The target was the bacterial PTS lactose/cellobiose transporter subunit IIA.

Target sequence: MNSPEYLEAIMGLIMYGGEAKGFASQAIRAAKEGRIDEAEQLLQDATASLNIAHKSQTQLLAKEASGESVELSLLMVHGQDHLMNALTFIDLAKEFVDLYKQIG

Starting antibody Fv, numbered sequentially along each chain: VH: QVQLVQSGAEVKKPGSSVKVSCKASGGSLRHYAIHWVRQAPGQGLEWMGEIIPKVGLTDYNQRFKGRVTITADESTSTAYMELSSLRSEDTAVYYCAREILYTLAHYLDIWGQGTLVTVSS VL: DIVMTQTPLSLSVTPGQPASISCRSSQSLLLLGGYTQLHWYLQKPGQSPQLLIYEVSKRASGVPDRFSGSGSGTDFTLKISRVEAEDVGVYYCMQGNAGPWTFGQGTKLEIK

Backbone model:
Amino acid sequence: MNSPEYLEAIMGLIMYGGEAKGFASQAIRAAKEGRIDEAEQLLQDATASLNIAHKSQTQLLAKEASGESVELSLLMVHGQDHLMNALTFIDLAKEFVDLYKQIG
Amino acid sequence: QVQLVQSGAEVKKPGSSVKVSCKASGGSLRHYAIHWVRQAPGQGLEWMGEIIPKVGLTDYNQRFKGRVTITADESTSTAYMELSSLRSEDTAVYYCAREILYTLAHYLDIWGQGTLVTVSS
Amino acid sequence: DIVMTQTPLSLSVTPGQPASISCRSSQSLLLLGGYTQLHWYLQKPGQSPQLLIYEVSKRASGVPDRFSGSGSGTDFTLKISRVEAEDVGVYYCMQGNAGPWTFGQGTKLEIK
Repeated sequence: MNSPEYLEAIMGLIMYGGEAKGFASQAIRAAKEGRIDEAEQLLQDATASLNIAHKSQTQLLAKEASGESVELSLLMVHGQDHLMNALTFIDLAKEFVDLYKQIG
Repeated sequence: QVQLVQSGAEVKKPGSSVKVSCKASGGSLRHYAIHWVRQAPGQGLEWMGEIIPKVGLTDYNQRFKGRVTITADESTSTAYMELSSLRSEDTAVYYCAREILYTLAHYLDIWGQGTLVTVSS
Repeated sequence: DIVMTQTPLSLSVTPGQPASISCRSSQSLLLLGGYTQLHWYLQKPGQSPQLLIYEVSKRASGVPDRFSGSGSGTDFTLKISRVEAEDVGVYYCMQGNAGPWTFGQGTKLEIK
């Protein structure tokens, strides 16, 4: 069943995961242009957005651990893909910021 | 340097409510979650719940069965915990504590000084 | 809920001697990305808890290197290589993997 709470959690994964990637992308751009302090702040913004998405996922995982069934759907898989992609992208963005910091 | 400063001790009667405040001095709550943890006399630590002030997302320990309400006011950098229908076993020191959201580690880096709430008839 | 079990619950140590505190979780604390949200706090007498070790083995800022953490899965250990008088207090492990966050019962460390 696709309860309103379930759909809202999935949309949170997509929305805050997308927001995280947006901040990470801006961080790379800022670092490329020599604004390292701004880039580091944007990486913090990215990580904070990802953490909000991750807390929605953790709440769903806690329900399964308590014996509640969490329905698997393509939309849920899509939400998880957004979360994992954002995590990887932020990790790479940190490396790019460090690289620009080193060569600048 | 950020500190979490809590409201003062309270003495309450069974059946009443208490609202404890937690103010972040020297900083904002923008990238933080505020957690509430209590400690009954001579006992260990018990997590009550959390709030992410930026988005208003809350999570509660179900052991309190809706008796706990956590709120925040970003403009004053203050979080609040209200516990209703007080019982004598709710006598405890109530701590607020901060979680950094710009890392993926989920730990409490700064704790308030604690607020003693005594529930007695 | 994930139950955290500490042993021993009380520990009396001669200054300069090592100490070891065990923490066991009722289920594995492995998370996505390989992070384990197992943390240690020290509550000195009359004080609020303070972070000591985070993510199993990482020392918080200002924590001496005589403190170390280790473990994986369900079994975790805090070690103090040489106990000092300032180390007196109650040590708590905590898991941040799943709500509700849960603490061990605490281990009281005293100097004999």

All structures and outcomes below were predicted computationally, and binding was never measured.

## Design 1

Heavy-chain K54R + light-chain G33L replaced two residues that had no stable contact with the target. The pair was expected to enhance affinity greatly over the starting antibody and became the template for further substitutions. Heavy-chain Arg54, in CDR-H2, formed a salt bridge with target Glu19, while light-chain Leu33, in CDR-L1, packed against target His54 and Met84. Both the charge pair and the added nonpolar surface may have helped, although this design could not separate them.

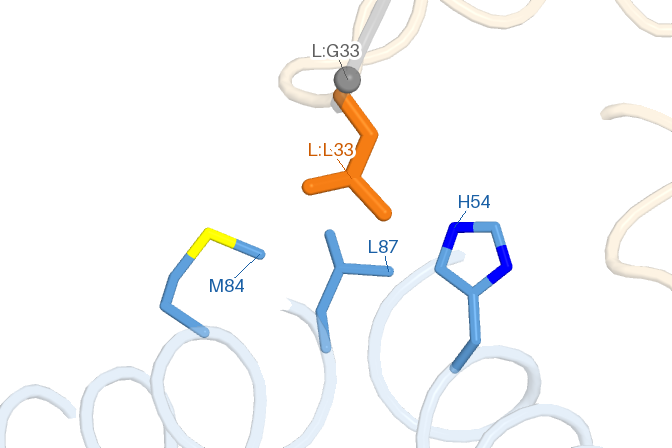
Light-chain G33L near target His54, Met84 and Leu87, with the earlier binder superimposed on the new pose (old residue gray, new side chain orange, target residues blue). Only one of the repeated predictions is pictured each time, with dashes for its possible hydrogen bonds; the text goes by what most predictions agree on, which may be fewer bonds.

## Design 2

Heavy-chain V55L lengthened a CDR-H2 side chain that rested against target Tyr16 and Ile52. It was expected to reduce affinity, and the template was kept. Leucine retained only the Tyr16 contact, and heavy-chain Asp59 lost a hydrogen bond to target Gln59. The larger residue probably fitted less well and disturbed its neighbors.

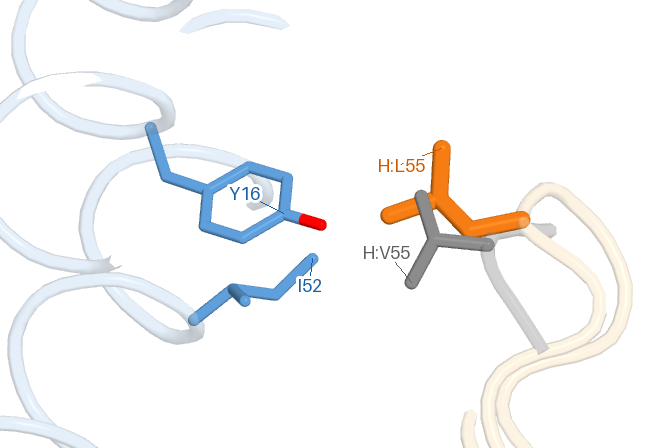
Heavy-chain V55L beside target Tyr16 and Ile52.

## Design 3

Light-chain L31D+Q37H altered CDR-L1, where Leu31 grazed target His54 and Leu61 and Gln37 made no lasting contact. An enhancement of affinity was expected, and this design became the template. Light-chain Asp31 hydrogen-bonded to target His54 and packed against target Thr58, whereas light-chain His37 only brushed those two residues. Exchanging a marginal nonpolar contact for a hydrogen bond was a plausible reason, but neither substitution was tested alone.

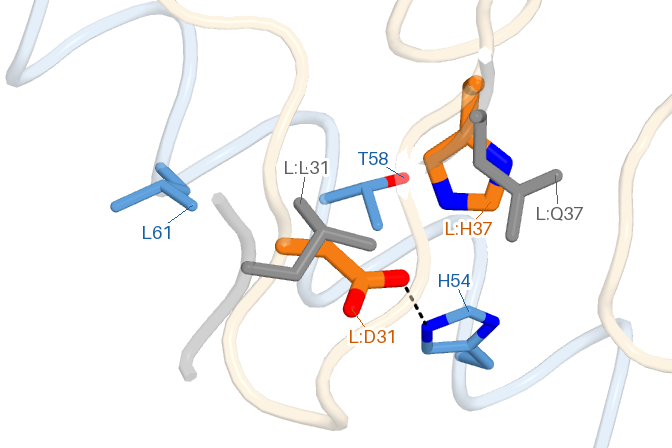
Light-chain L31D+Q37H with target His54, Thr58 and Leu61.

## Design 4

Heavy-chain E99Y + light-chain L33S replaced a CDR-H3 glutamate paired with target Lys55 and the leucine that now contacted target His54, Met84 and Leu87. Together they were expected to reduce affinity sharply and were not retained. The tyrosine hydrogen-bonded to target Asn51, but the salt bridge was gone, and the serine scarcely reached Leu87. One new hydrogen bond apparently could not offset the loss of a charge pair and nonpolar packing.

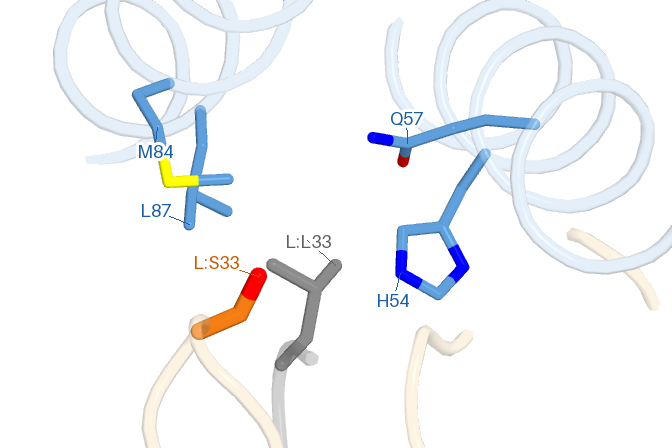
Light-chain L33S with target His54, Gln57, Met84 and Leu87.

## Design 5

Heavy-chain H31R changed a CDR-H1 histidine that lay against target Gln41, Gln44 and Asp45, hydrogen-bonding to the last two. The substitution was expected to enhance affinity and was added to the template. Arginine formed a salt bridge with Asp45, hydrogen-bonded to the side chain and backbone of Gln41, and packed against both glutamines. Its positive charge and multiple hydrogen-bond donors probably suited this polar, acidic patch.

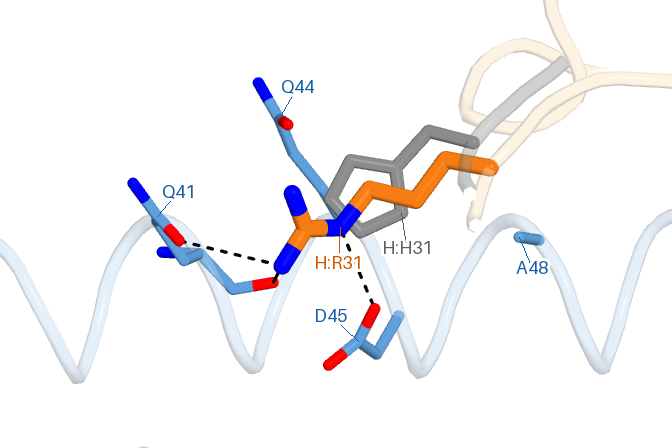
Heavy-chain H31R among target Gln41, Gln44, Asp45 and Ala48.

## Design 6

Heavy-chain R54K restored lysine where arginine formed a salt bridge with target Glu19 and a hydrogen bond with target Ser49. Reduced affinity was expected, so arginine stayed. Lysine made neither interaction and only grazed target Phe23. Because the charge was unchanged, the reach and hydrogen-bonding capacity of arginine's guanidinium group appeared to matter.

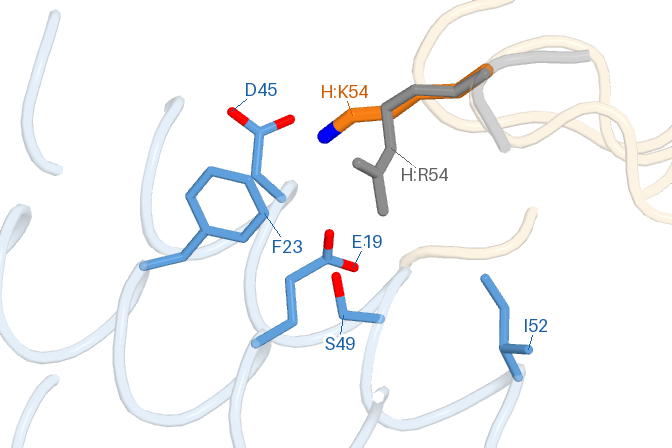
Heavy-chain R54K with target Glu19, Phe23, Asp45, Ser49 and Ile52.

## Design 7

Heavy-chain R31Y+V55A replaced the arginine engaging target Gln41, Gln44 and Asp45 and the valine touching target Tyr16. This design was expected to reduce affinity and was set aside. Tyrosine hydrogen-bonded to Gln41 and Asp45 but could not form a salt bridge, while alanine still reached Tyr16. The missing charge, the smaller nonpolar side chain or both could have been responsible.

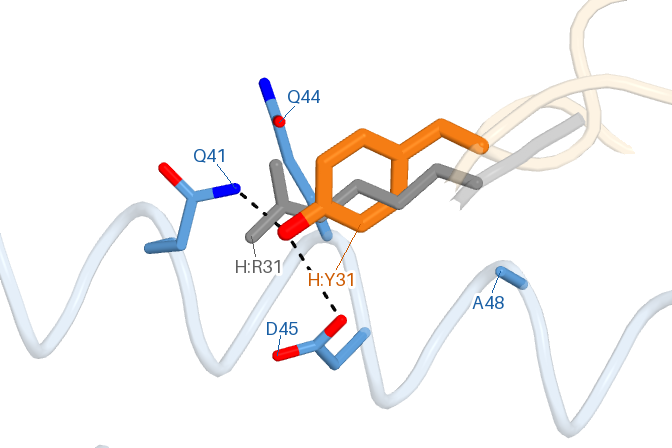
Heavy-chain R31Y near target Gln41, Gln44, Asp45 and Ala48.

## Design 8

Light-chain L33K put a charged residue where leucine contacted target His54, Met84 and Leu87. The change was expected to reduce affinity, and leucine was retained. Lysine hydrogen-bonded to His54 and stayed against Leu87 but lost Met84, and heavy-chain Leu104 and His106 no longer packed against target His54. This largely nonpolar patch seemed to favor a hydrophobic partner, even over one offering a hydrogen bond.

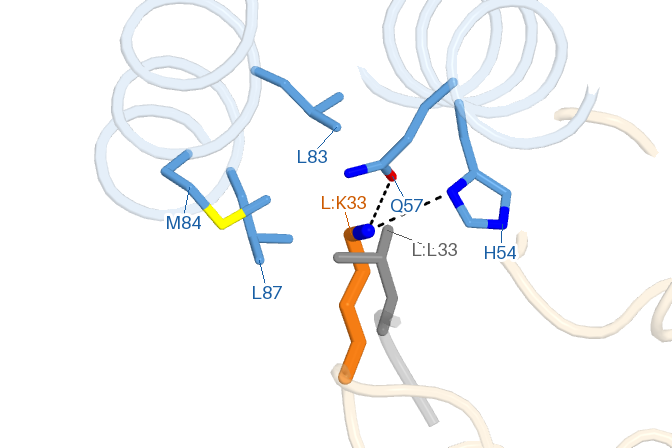
Light-chain L33K with target His54, Gln57, Leu83, Met84 and Leu87.

## Design 9

Heavy-chain I100P+Y102I altered CDR-H3, where Ile100 lightly touched target Asn51 and Tyr102 rested on target Gln44. Affinity was expected to remain about the same, and the template was kept. Proline likewise grazed Asn51, and the new isoleucine preserved the Gln44 contact. Neither position appeared to depend strongly on its original side chain.

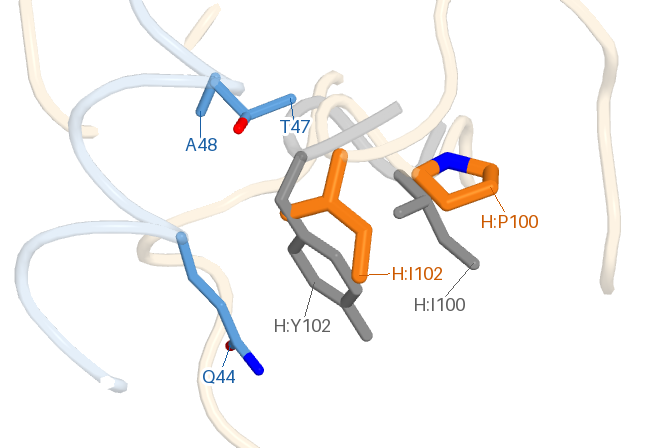
Heavy-chain I100P+Y102I near target Gln44, Thr47 and Ala48.

## Design 10

Heavy-chain R54K+L104Y replaced the arginine bonded to target Glu19 and Ser49 and a CDR-H3 leucine seated against target Leu50, Asn51 and His54. A large reduction in affinity was expected, and neither substitution was kept. Lysine maintained the Glu19 salt bridge this time but lost the Ser49 bond. Tyrosine contacted target Thr47, Leu50 and Leu87, while heavy-chain His106 lost its hydrogen bond and packing with target His54. The drop exceeded that for R54K alone, suggesting that the bulky ring disrupted the fit of CDR-H3.

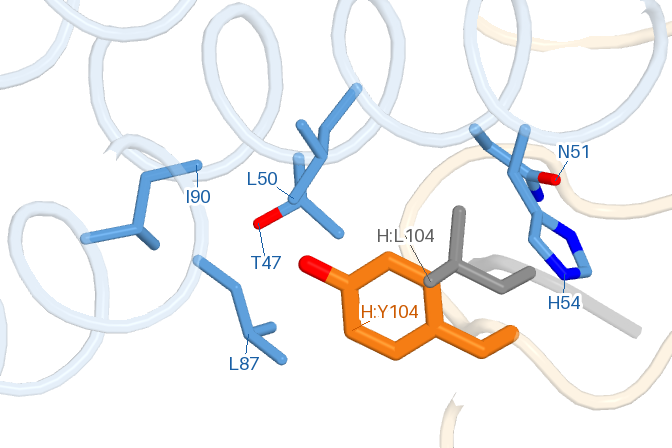
Heavy-chain L104Y with target Thr47, Leu50, Asn51, His54, Leu87 and Ile90.

## Design 11

Heavy-chain Y102I, now alone, removed the aromatic ring lying against target Gln44. It was expected to leave affinity essentially unchanged and was not adopted. Isoleucine packed against the same glutamine, suggesting that this contact required neither the ring nor its hydroxyl.

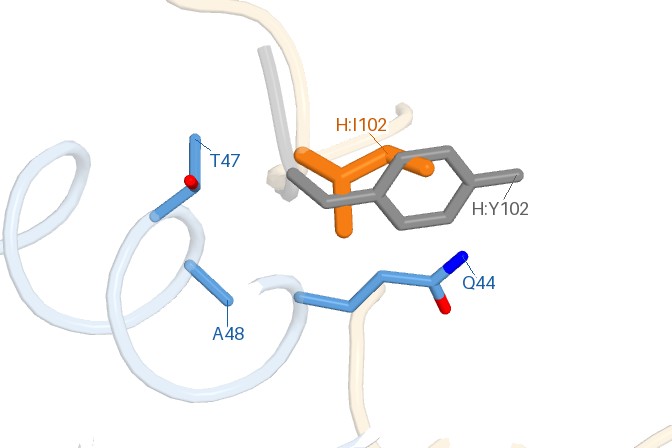
Heavy-chain Y102I beside target Gln44, Thr47 and Ala48.

## Design 12

Heavy-chain R54K+I100R changed the partner of target Glu19 and Ser49, along with the isoleucine that skimmed target Asn51. The combination was expected to reduce affinity, leaving the template in place. Lysine lost both polar interactions and only brushed target Phe23 and Asp45, while the new arginine hardly engaged Asn51. The outcome resembled that of R54K alone, which may have been enough to explain it.

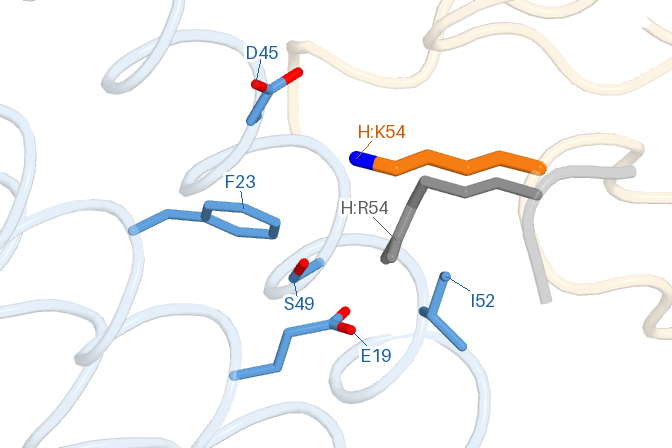
Heavy-chain R54K near target Glu19, Phe23, Asp45, Ser49 and Ile52.

## Design 13

Heavy-chain R31Y + light-chain N97T replaced the arginine contacting target Gln41, Gln44 and Asp45 and a CDR-L3 asparagine whose backbone hydrogen-bonded to target Thr58. Markedly reduced affinity was expected, and the design was dropped. Tyrosine again hydrogen-bonded to Gln41 and Asp45 without a salt bridge. Threonine lost the backbone bond, and light-chain Asp31 stopped packing against target Thr58. Losses at two separate parts of the interface probably added together.

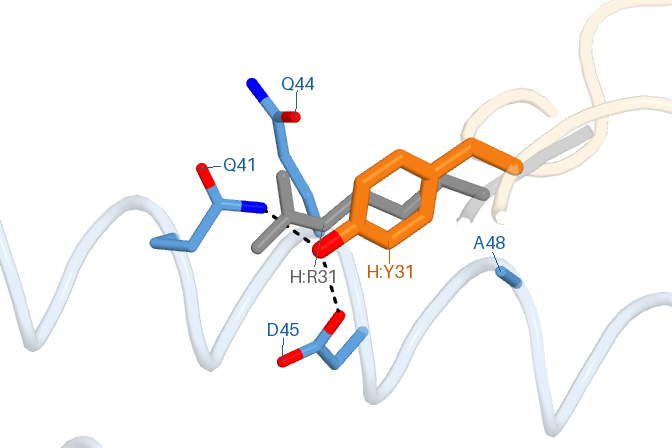
Heavy-chain R31Y with target Gln41, Gln44, Asp45 and Ala48.

## Design 14

Light-chain D31K+G99V changed the aspartate contacting target His54 and Thr58 and a CDR-L3 glycine whose backbone hydrogen-bonded to target Gln59. These substitutions were expected to reduce affinity and were not carried forward. Lysine found no stable partner, whereas valine kept the backbone bond and added packing against Gln59. The loss of the aspartate's contacts was the likelier cause, although it was not isolated.

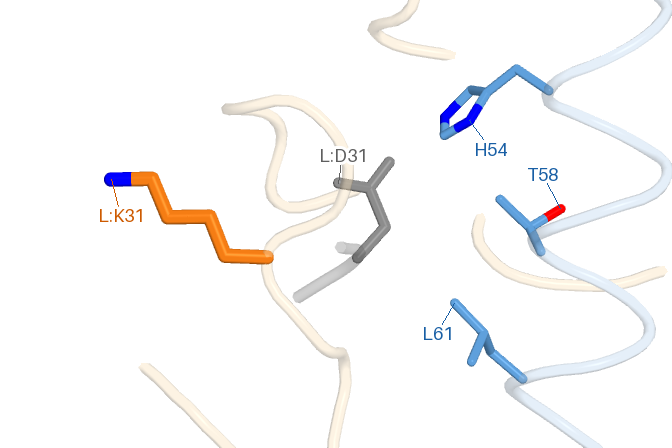
Light-chain D31K near target His54, Thr58 and Leu61.

## Design 15

Heavy-chain E50R+I100L reversed the charge of a CDR-H2 glutamate paired with target Lys55 and replaced the isoleucine grazing target Asn51. The design was expected to reduce affinity severely, so the template stood. No reliable binding pose was predicted, and new contacts could not be assigned. Repulsion between the arginine and target Lys55 was a reasonable explanation, resting on chemistry and the template's structure alone.

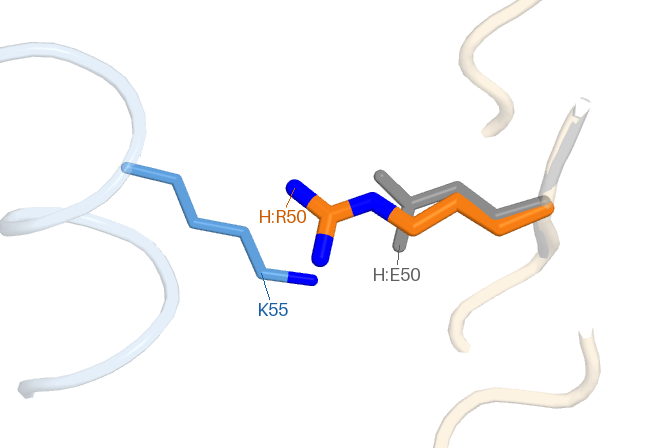
Heavy-chain E50R beside target Lys55, with the variant superimposed on the template's pose.

## Design 16

Light-chain G99E added an acidic side chain at a position that hydrogen-bonded to target Gln59 through its backbone. No appreciable change in affinity was expected, and glycine was kept. Glutamate preserved the bond, as valine had, presumably because the interaction needed no particular side chain.

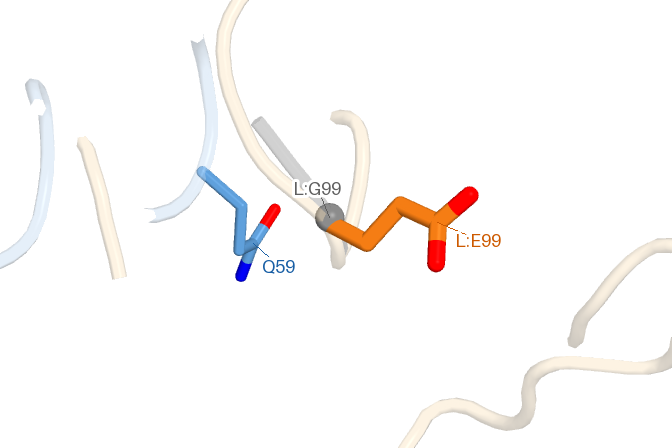
Light-chain G99E beside target Gln59.

## Design 17

Heavy-chain L101S + light-chain L33D replaced two leucines, the first packed against target Ala48 and Asn51 and the second against target His54, Met84 and Leu87. The pair was expected to reduce affinity greatly and was discarded. Serine kept the Ala48 contact and a backbone hydrogen bond to Asn51 but no longer packed against that asparagine. Aspartate made no persistent contact, and heavy-chain Thr103 lost its backbone bond to target Asn51. Removing nonpolar surface from both CDR-H3 and CDR-L1 probably accounted for the decline, in unknown proportions.

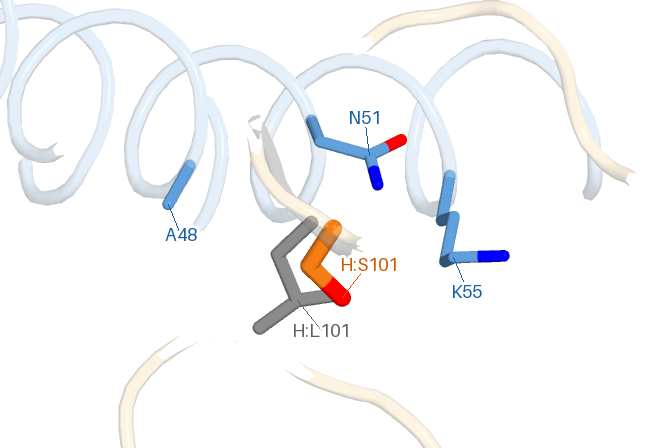
Heavy-chain L101S with target Ala48, Asn51 and Lys55.

## Design 18

Heavy-chain R31E+Y102F changed the arginine bonded to target Gln41 and Asp45 and the tyrosine resting on target Gln44. A reduction in affinity was expected, and the template was retained. Glutamate placed a negative charge close to Asp45, while phenylalanine packed against target Gln44 and Thr47. Since heavy-chain position 102 had tolerated isoleucine, replacing a salt bridge with repulsion was the more probable cause.

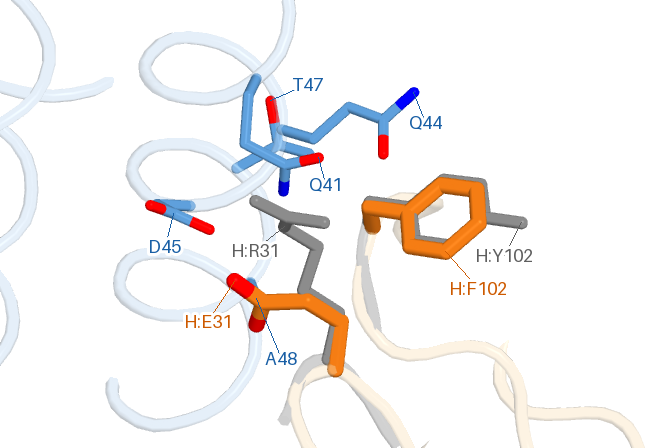
Heavy-chain R31E+Y102F with target Gln41, Gln44, Asp45, Thr47 and Ala48.

## Final design and target preferences

Design 5 was the best overall, carrying heavy-chain H31R+K54R and light-chain L31D+G33L+Q37H. Together these were expected to enhance affinity greatly over the starting antibody, and the interface with the target's helices was predicted with confidence.

Final sequence: VH: QVQLVQSGAEVKKPGSSVKVSCKASGGSLRRYAIHWVRQAPGQGLEWMGEIIPRVGLTDYNQRFKGRVTITADESTSTAYMELSSLRSEDTAVYYCAREILYTLAHYLDIWGQGTLVTVSS VL: DIVMTQTPLSLSVTPGQPASISCRSSQSLLDLLGYTHLHWYLQKPGQSPQLLIYEVSKRASGVPDRFSGSGSGTDFTLKISRVEAEDVGVYYCMQGNAGPWTFGQGTKLEIK

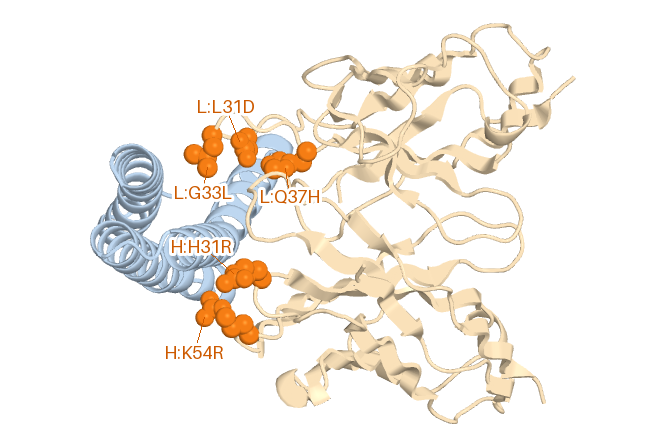
The final complex, with the target in pale blue, the binder in pale orange and side chains that differ from the start as orange spheres.

The predictions favored complementary charges at three sites. Arginine was preferred at heavy-chain position 31, facing target Asp45 and Gln41, and at heavy-chain position 54, facing target Glu19 and Ser49, where even lysine fell short. Heavy-chain Glu50 and Glu99 both paired with target Lys55, although each was changed only alongside another substitution.

Leucine was favored at light-chain position 33, against target His54, Met84 and Leu87. Paired substitutions also pointed to leucines at heavy-chain positions 101 and 104 around target Asn51, a short hydrogen-bonding aspartate at light-chain position 31 near target His54, and light-chain Asn97 at target Thr58. Heavy-chain position 55 preferred valine to leucine, whereas heavy-chain positions 100 and 102 and light-chain position 99 tolerated some change without predicted benefit.

The predictions disfavored designs that removed or reversed the paired charges, placed polar residues against the target's Met84 and Leu87 patch, or added bulk at heavy-chain positions 55 and 104.